Q: An exposed methionine, flanked by a proline and a phenylalanine, marks a largely helical site on a restriction endonuclease from Cellvibrionales. A 69-residue minibinder is designed against it.

The target sequence is: MGFSREKNLIIYIQDSYKSSPEWRKVKVIINKFAEFLSDSKVEKQIAELHVPGASSQKIEGVITPFAEMLGFSSQANDLFRKYKVTKLRPDYYLKLSKTGIIIEVERGQTSQNNAALKDLWKVHICEEAHYLFLFVPMELKQNKTNPNKIGGKPFNETVNRLSTFFEKENYTNVRGLAIFGY

The starting binder is: QSERERRREALEEEYDREQAELTARYYLEKERLKASGRASREARSALERKYDREFERSKARFRRLRRRQ

Co-folded model of the target and the binder:
């Protein structure tokens, strides 16, 4: 069951972890990212970078220094070493006592390429992390000619796709999911 | 593709990188100020004004260089 503190944040947490000390730590970090994204200068900068054709690397350039200040690593290449499948490296990882948080930053092709489902699957199979923070755009613009025309709503589409995994306890090994809209 | 187009694209990428760096530096200083326990209203306002100036300087420089292209 999801809940929201803001129009651009949806949080899912499995019932068995809602009262855990582990979840209390994760909530603090969620709140810090929510405050970061709501800062007026951060919002303005992200809006200026989020244009048609822009890469996720530009958005990551804003997020990386803040994530690293909180202790996340952008170079966690070993989380999936027992799997021979490539492209499983997360964008960011933070180790907690007995678990961790994976962060994935996605662009507007999230719903077209099923990237959010892949991101959830990566955390589902991960032995060292059971929390996913997923950053997706609130809206996409169609093209540079009509920059204010909305071409899609990846945040809403992502919520719709991932919510079903939290309708019942233990449909997934992912203990908690925070979806941040930018 | 013309050399002018390449120079314009490089200029825009430099500007975007500079803006992202300023944003990150702003927020880190804001968080450090909060953690210090000495975040008076005047100190917070001074920080906001400092970065307002930095963002405007970066933007003004970009506009000047773009016009030369």
């Amino acid at each position: 069951m999801g809940f929201s503190r803001e129009k651009n944040l949806i949080i899912y947490i499995q019932d068995s972890y809602k009262s855990s000390p582990e979840w209390r730590k994760v909530k603090v970090i969620i709140n810090k990212f929510a405050e970061f994204l709501s800062d007026s200068k951060v919002e303005k900068q992200i809006a200026e970078l989020h244009v048609p054709g822009a890469s996720s690397q530009k958005i990551e350039g804003v997020i990386t220094p803040f994530a690293e200040m909180l202790g996340f690593s952008s170079q966690a290449n070993d989380l999936f070493r027992k799997y021979k499948v490539t492209k499983l490296r997360p964008d960011y990882y933070l180790k907690l006592s007995k678990t961790g948080i994976i962060i994935e930053v996605e662009r507007g092709q999230t719903s077209q390429n099923n990237a959010a489902l892949k991101d959830l699957w990566k955390v589902h199979i991960c032995e060292e992390a059971h929390y996913l923070f997923l950053f997706v755009p609130m809206e996409l613009k169609q093209n540079k000619t009509n920059p204010n025309k909305i071409g899609g709503k990846p945040f809403n589409e992502t919520v719709n796709r991932l919510s079903t995994f939290f309708e019942k306890e233990n449909y997934t090994n992912v203990r908690g999911l925070a979806i941040f809209g930018y | 593709q013309s050399e002018r187009e390449r120079r314009r694209e490089a200029l825009e990428e430099e500007y975007d990188r500079e803006q992202a760096e300023l944003t990150a530096r702003y927020y880190l200083e804001k968080e450090r100020l909060k953690a210090s326990g000495r975040a008076s209203r005047e100190a917070r306002s001074a920080l906001e004004r400092k970065y307002d100036r930095e963002f405007e300087r970066s933007k003004a420089r970009f506009r000047r260089l773009r016009r030369r292209q």

What evidence is there to go on?

A: Every structure and binding change here is computed, with nothing measured in a lab. Each design makes substitutions in the current lead, the best binder so far, and is compared with it.

Q: The first design is E to Q at position 21, on the binder's first helix, where E21 has no steady target contact. Is it a stronger partner?

A: Yes, it is predicted to be stronger, and it becomes the current lead. Q21 makes no steady contact either, so the contacts do not explain the gain.

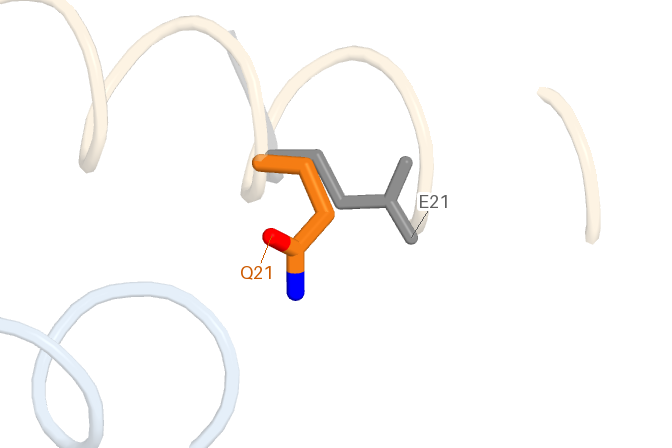
E to Q at position 21, with the old side chain gray and the new one orange; target residues, blue in these close-ups, are too distant to appear. The close-ups each come from a single predicted structure, whose polar contacts are dashed; the discussion ignores those that don't recur across predictions.

Q: Take L to M at position 28, R to L at 38 and Y to H at 51. L28 rests on target M69, loop residue R38 has no steady partner, and Y51 grazes target K41. Tighter or looser?

A: Far looser in the prediction, with no reliable placement on the target. No single substitution can be blamed.

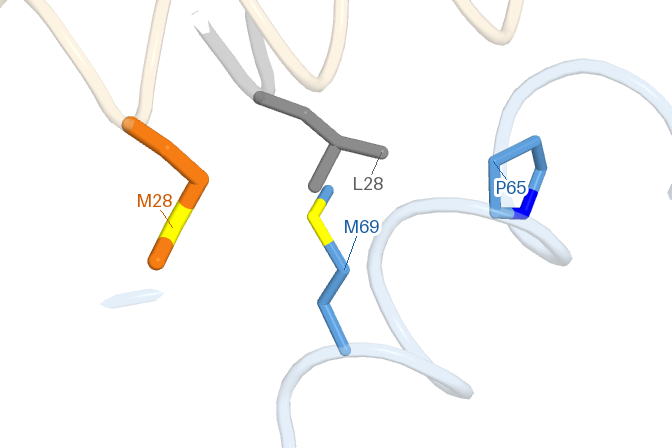
L to M at position 28, with target P65 and M69.

Q: Would L to M at position 28 alone, replacing the leucine against target M69, be worth keeping?

A: No, predicted binding declines. M28 still lies against M69, so it may add flexibility without gaining a partner. The decline is smaller than before, suggesting that the other two substitutions contribute to that larger loss.

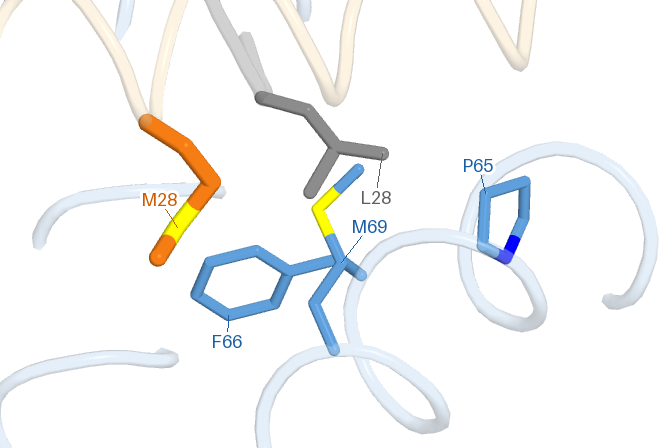
L to M at position 28, with target P65, F66 and M69.

Q: Binder Q19 just brushes target Q45 and E48. Does Q to R at position 19 strengthen the hold?

A: No, modelled binding weakens. R19 lies against Q45 and forms a salt bridge with target E48, but binder T23 loses its packing with Q45. An exposed salt bridge may not repay that disturbance.

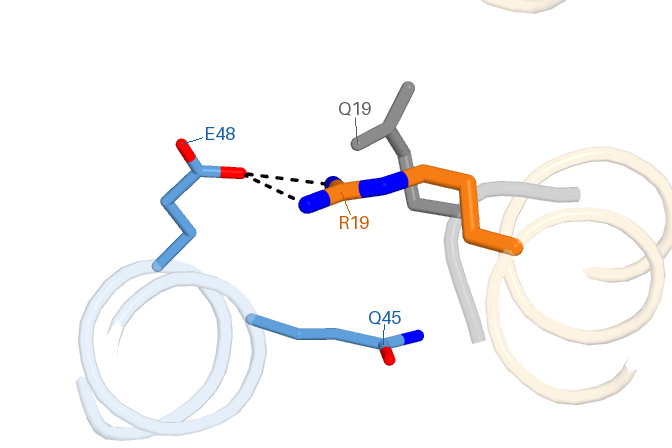
Q to R at position 19, with target Q45 and E48.

Q: Consider D to N at position 16, Q to R at 19, Y to M at 27 and L to M at 28. On the target, D16 touches L49 and pairs with K58, Q19 brushes Q45 and E48, and L28 meets M69. Y27 contacts F36, D39 and F66 and hydrogen bonds to the F36 backbone. Is this a stronger partner?

A: Yes, the prediction is stronger, and all four enter the current lead. M27 gives up the hydrogen bond but adds target E35 to its packing, while M28 reaches both M69 and L70. R19 pairs with target E48, N16 loses the K58 salt bridge, and binder T23 hydrogen bonds to Q45. Two of these substitutions do worse alone, so context matters. Perhaps the flexible M27 lets the helix settle differently, though nothing isolates its effect.

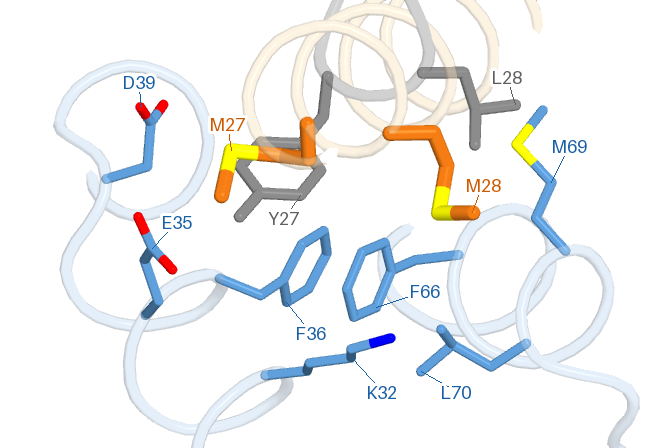
Y to M at position 27 and L to M at 28, with target residues including F36, F66, M69 and L70.

Q: What about R to Q at position 19, A to E at 20 and E to D at 48? R19 pairs with target E48, A20 sits on target V62 and P65, and the binder's own E48, on its second helix, pairs with target K41. Tighter or looser?

A: Much looser, as modelled, and no convincing complex forms. A charge pressed against nonpolar V62 and P65 is a plausible cause, although the other changes may share the blame.

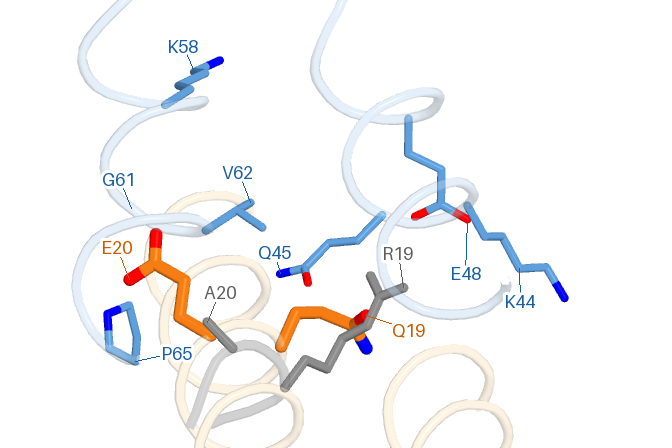
A to E at position 20 and R to Q at 19, with target residues including Q45, E48, V62 and P65.

Q: Would R to H at position 19, A to W at 20 and D to W at 52 be worth keeping? R19 and A20 have those same partners, and D52 lightly touches target K41.

A: No, predicted binding falls steeply, leaving no dependable pose. Tryptophan probably cannot fit where alanine meets the target helix, but it is not tested alone.

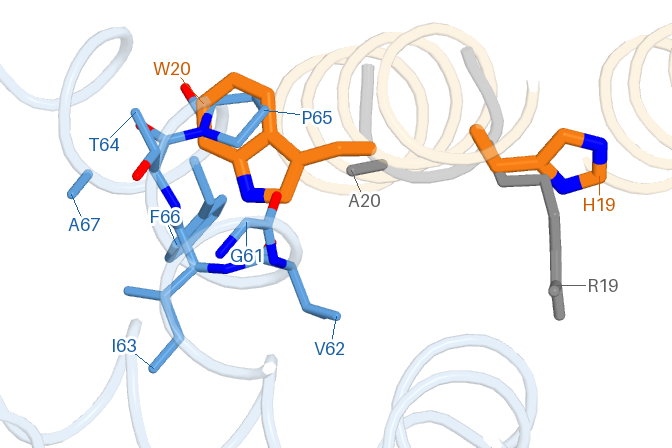
A to W at position 20 and R to H at 19, laid onto the earlier pose, with target residues including G61, V62 and P65.

Q: Another design has A to R at position 24, R to A at 25, K to M at 30 and E to M at 48. On the target, A24 nestles against P65, F66 and M69, R25 touches M69, K30 pairs with E35 and D39, and binder E48 pairs with K41. Does it strengthen the hold?

A: No, the computed hold is far weaker, and the binder's position is uncertain. A long, charged side chain enters a snug nonpolar spot while salt bridges are removed, and either could be responsible.

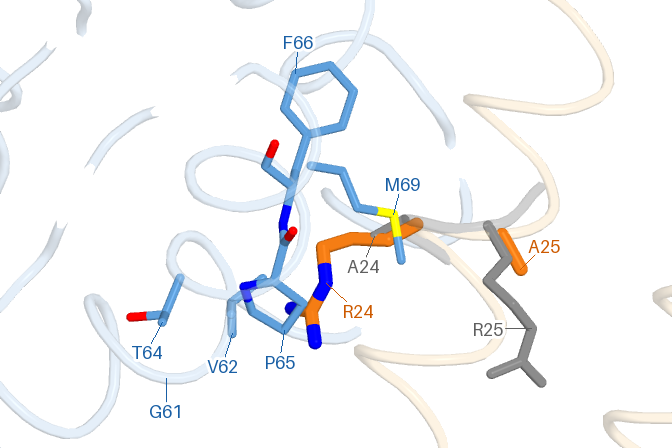
A to R at position 24 and R to A at 25, laid onto the earlier pose, with target residues including P65, F66 and M69.

Q: Take E to D at position 31, K to Y at 34 and E to V at 48. E31 sits near the like-charged target E35, K34 pairs with E35, and binder E48 pairs with target K41. A stronger partner?

A: No, a much weaker one is predicted, with no trustworthy placement. The design removes two salt bridging side chains yet keeps a negative charge at position 31, which may explain the loss.

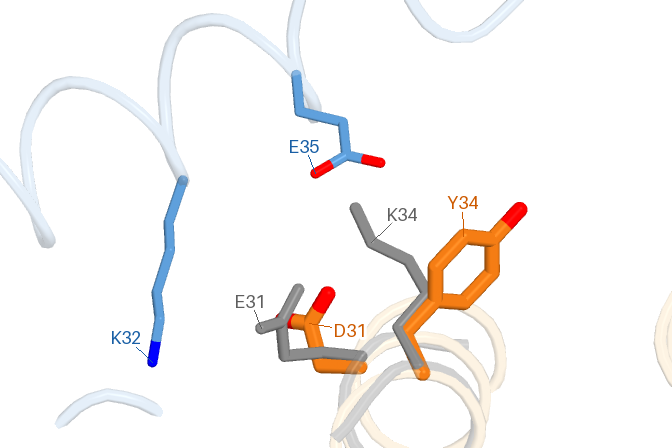
E to D at position 31 and K to Y at 34, laid onto the earlier pose, with target K32 and E35.

Q: Binder M27 lies among target E35, F36, D39 and F66. Is M to F at position 27 tighter or looser?

A: Looser, by prediction. F27 keeps those partners, but binder M28 loses target M69 and L70, despite gains elsewhere along the helix. The rigid ring may tilt its neighbor away from the nonpolar patch.

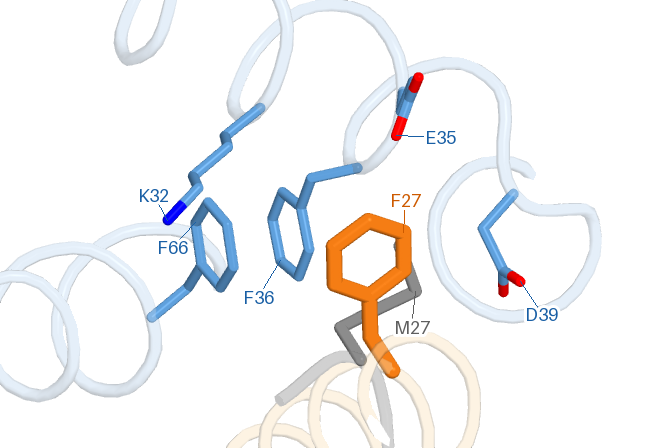
M to F at position 27, with target residues including E35, F36, D39 and F66.

Q: Would A to M at position 24, R to V at 25 and K to E at 30 be worth keeping? A24 contacts target P65, F66 and M69, R25 touches M69, and K30 pairs with target E35 and D39.

A: No, modelled binding drops sharply and no clear pose emerges. Methionine may be too large for position 24 despite being nonpolar, and E30 would face two acidic residues. Their effects cannot be separated.

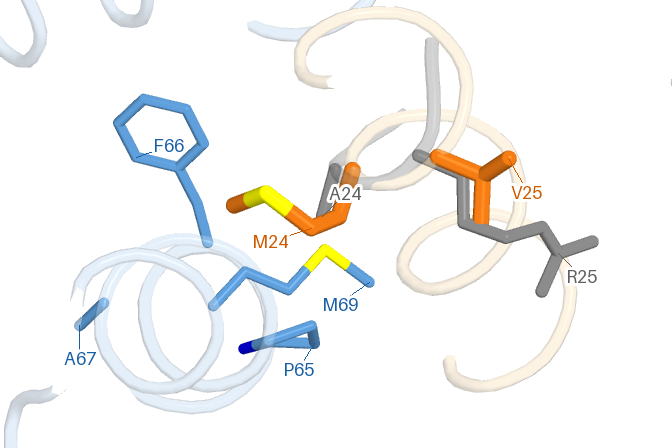
A to M at position 24 and R to V at 25, laid onto the earlier pose, with target residues including P65, F66 and M69.

Q: Binder R19 leans on target Q45 and pairs with target E48. Does R to E at position 19 strengthen the hold?

A: No, it is expected to weaken it. E19 keeps the Q45 contact but loses the salt bridge. An acid probably suits this spot poorly, even though arginine is no automatic improvement over glutamine.

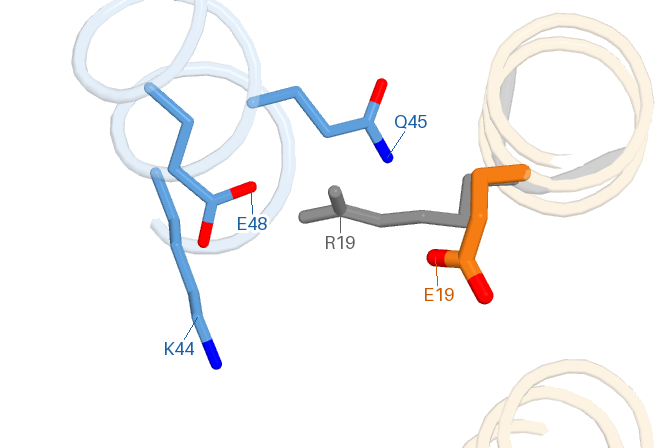
R to E at position 19, with target K44, Q45 and E48.

Q: Does M to G at position 27, in place of the methionine against target E35, F36, D39 and F66, make a stronger partner?

A: No, a far weaker one in the model, without a credible pose. Glycine has no side chain to fill that space and may also destabilize the helix.

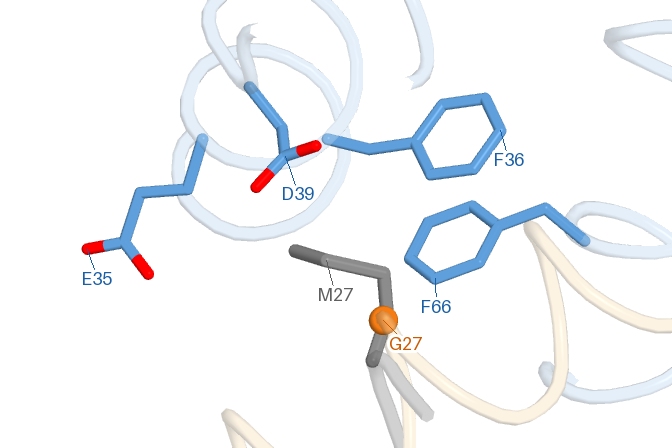
M to G at position 27, with target E35, F36, D39 and F66.

Q: Binder A20 sits on target V62 and P65. Is A to Q at position 20 tighter or looser?

A: The prediction is looser. The binder shifts, Q20 meets target G61 instead, and binder A24 loses P65 and F66. Together with the glutamate and tryptophan designs, this suggests that there is room only for a small residue.

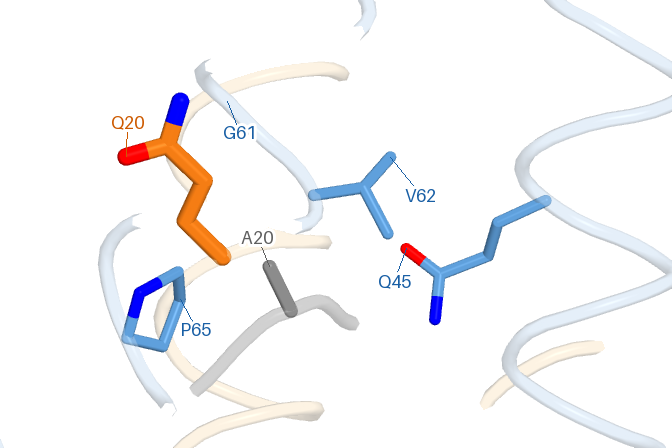
A to Q at position 20, with target Q45, G61, V62 and P65.

Q: Binder E48 forms a salt bridge with target K41. Would E to S at position 48 be worth keeping?

A: Yes, predicted binding improves, and this becomes the current lead. S48 hydrogen bonds to K41, including through backbone, while binder T23 and M27 gain contact with target V42. The short polar side chain may allow a closer approach. Aspartate, methionine and valine appear here only alongside other substitutions, so their own effects are unknown.

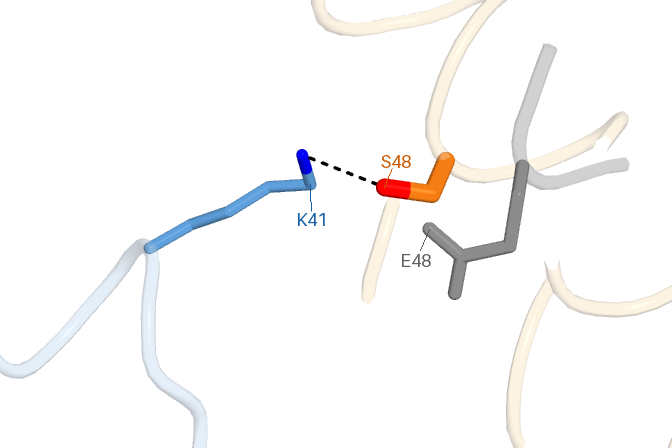
E to S at position 48, with target K41.

Q: Consider N to F at position 16, R to E at 25 and E to L at 31. N16 skims target Q45 and L49, R25 rests on target M69, and E31 sits near the like-charged target E35. Do they strengthen the hold?

A: Yes, computed binding strengthens, and all three join the current lead. F16 lies against L49, E25 only grazes M69, and L31 contacts target K32, E35 and F66. Added nonpolar contact and relief of charge repulsion are likely reasons, though no substitution can take sole credit.

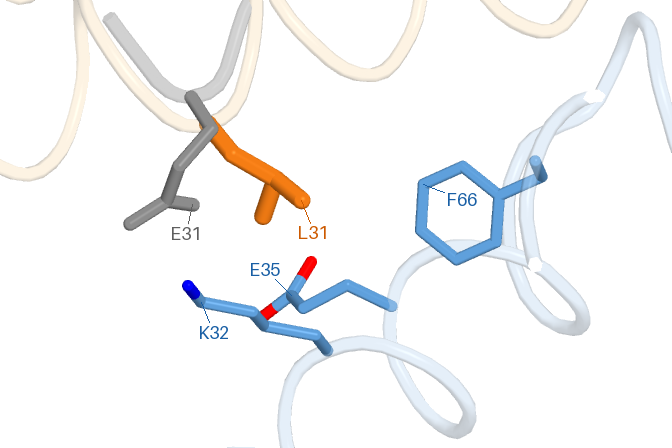
E to L at position 31, with target K32, E35 and F66.

Q: Binder M27 now touches target E35, F36, D39, V42 and F66. Does M to D at position 27 make a stronger partner?

A: No, the predicted partner is much weaker and has no reliable pose. Aspartate would probably bury a charge among nonpolar residues, close to two target acids.

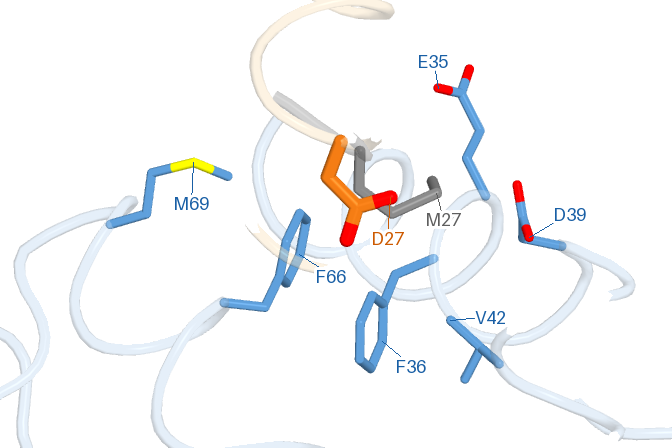
M to D at position 27, with target residues including E35, F36, D39, V42 and F66.

Q: Which design is best overall?

A: The current lead, carrying F16, R19, Q21, E25, M27, M28, L31 and S48. It is predicted to bind far better than the start, with a confidently modelled interface.

Its sequence is: QSERERRREALEEEYFRERAQLTAEYMMEKLRLKASGRASREARSALSRKYDREFERSKARFRRLRRRQ

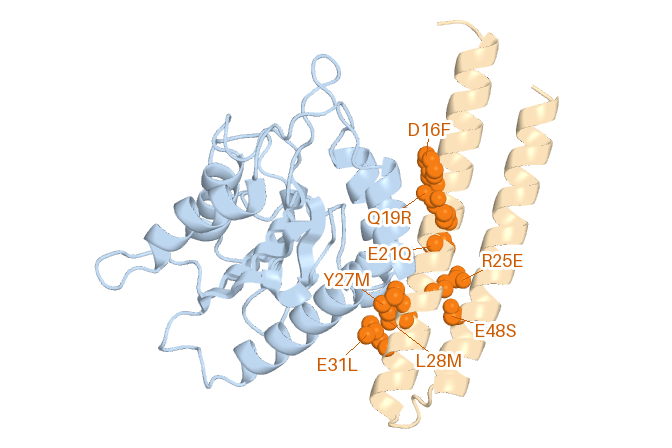
The whole final complex, with the target pale blue, the binder pale orange and side chains that differ from the start as orange spheres.

Q: What does this target want from a binder?

A: The predictions favor a first helix that lies close against the target, with alanines at positions 20 and 24 facing target P65. Position 27 does best with a flexible nonpolar methionine against target F36, V42 and F66. Around it, M28 and L31 cover the patch around target F66, and F16 covers target L49, although these three succeed only in combinations.

At the polar rim, the favored design has binder K30 and K34 facing target D39 and E35, R19 facing target E48, and T23 and Y26 hydrogen bonding to target Q45 and D39. On the second helix, a small polar S48 joins D52 and F55 around target K41.

The predictions argue against larger residues at 20 and probably 24, glycine or aspartate at 27, and acids facing the target's acids. Phenylalanine at 27 also falls short of methionine, and a new salt bridge is no sure gain if it disturbs neighboring packing.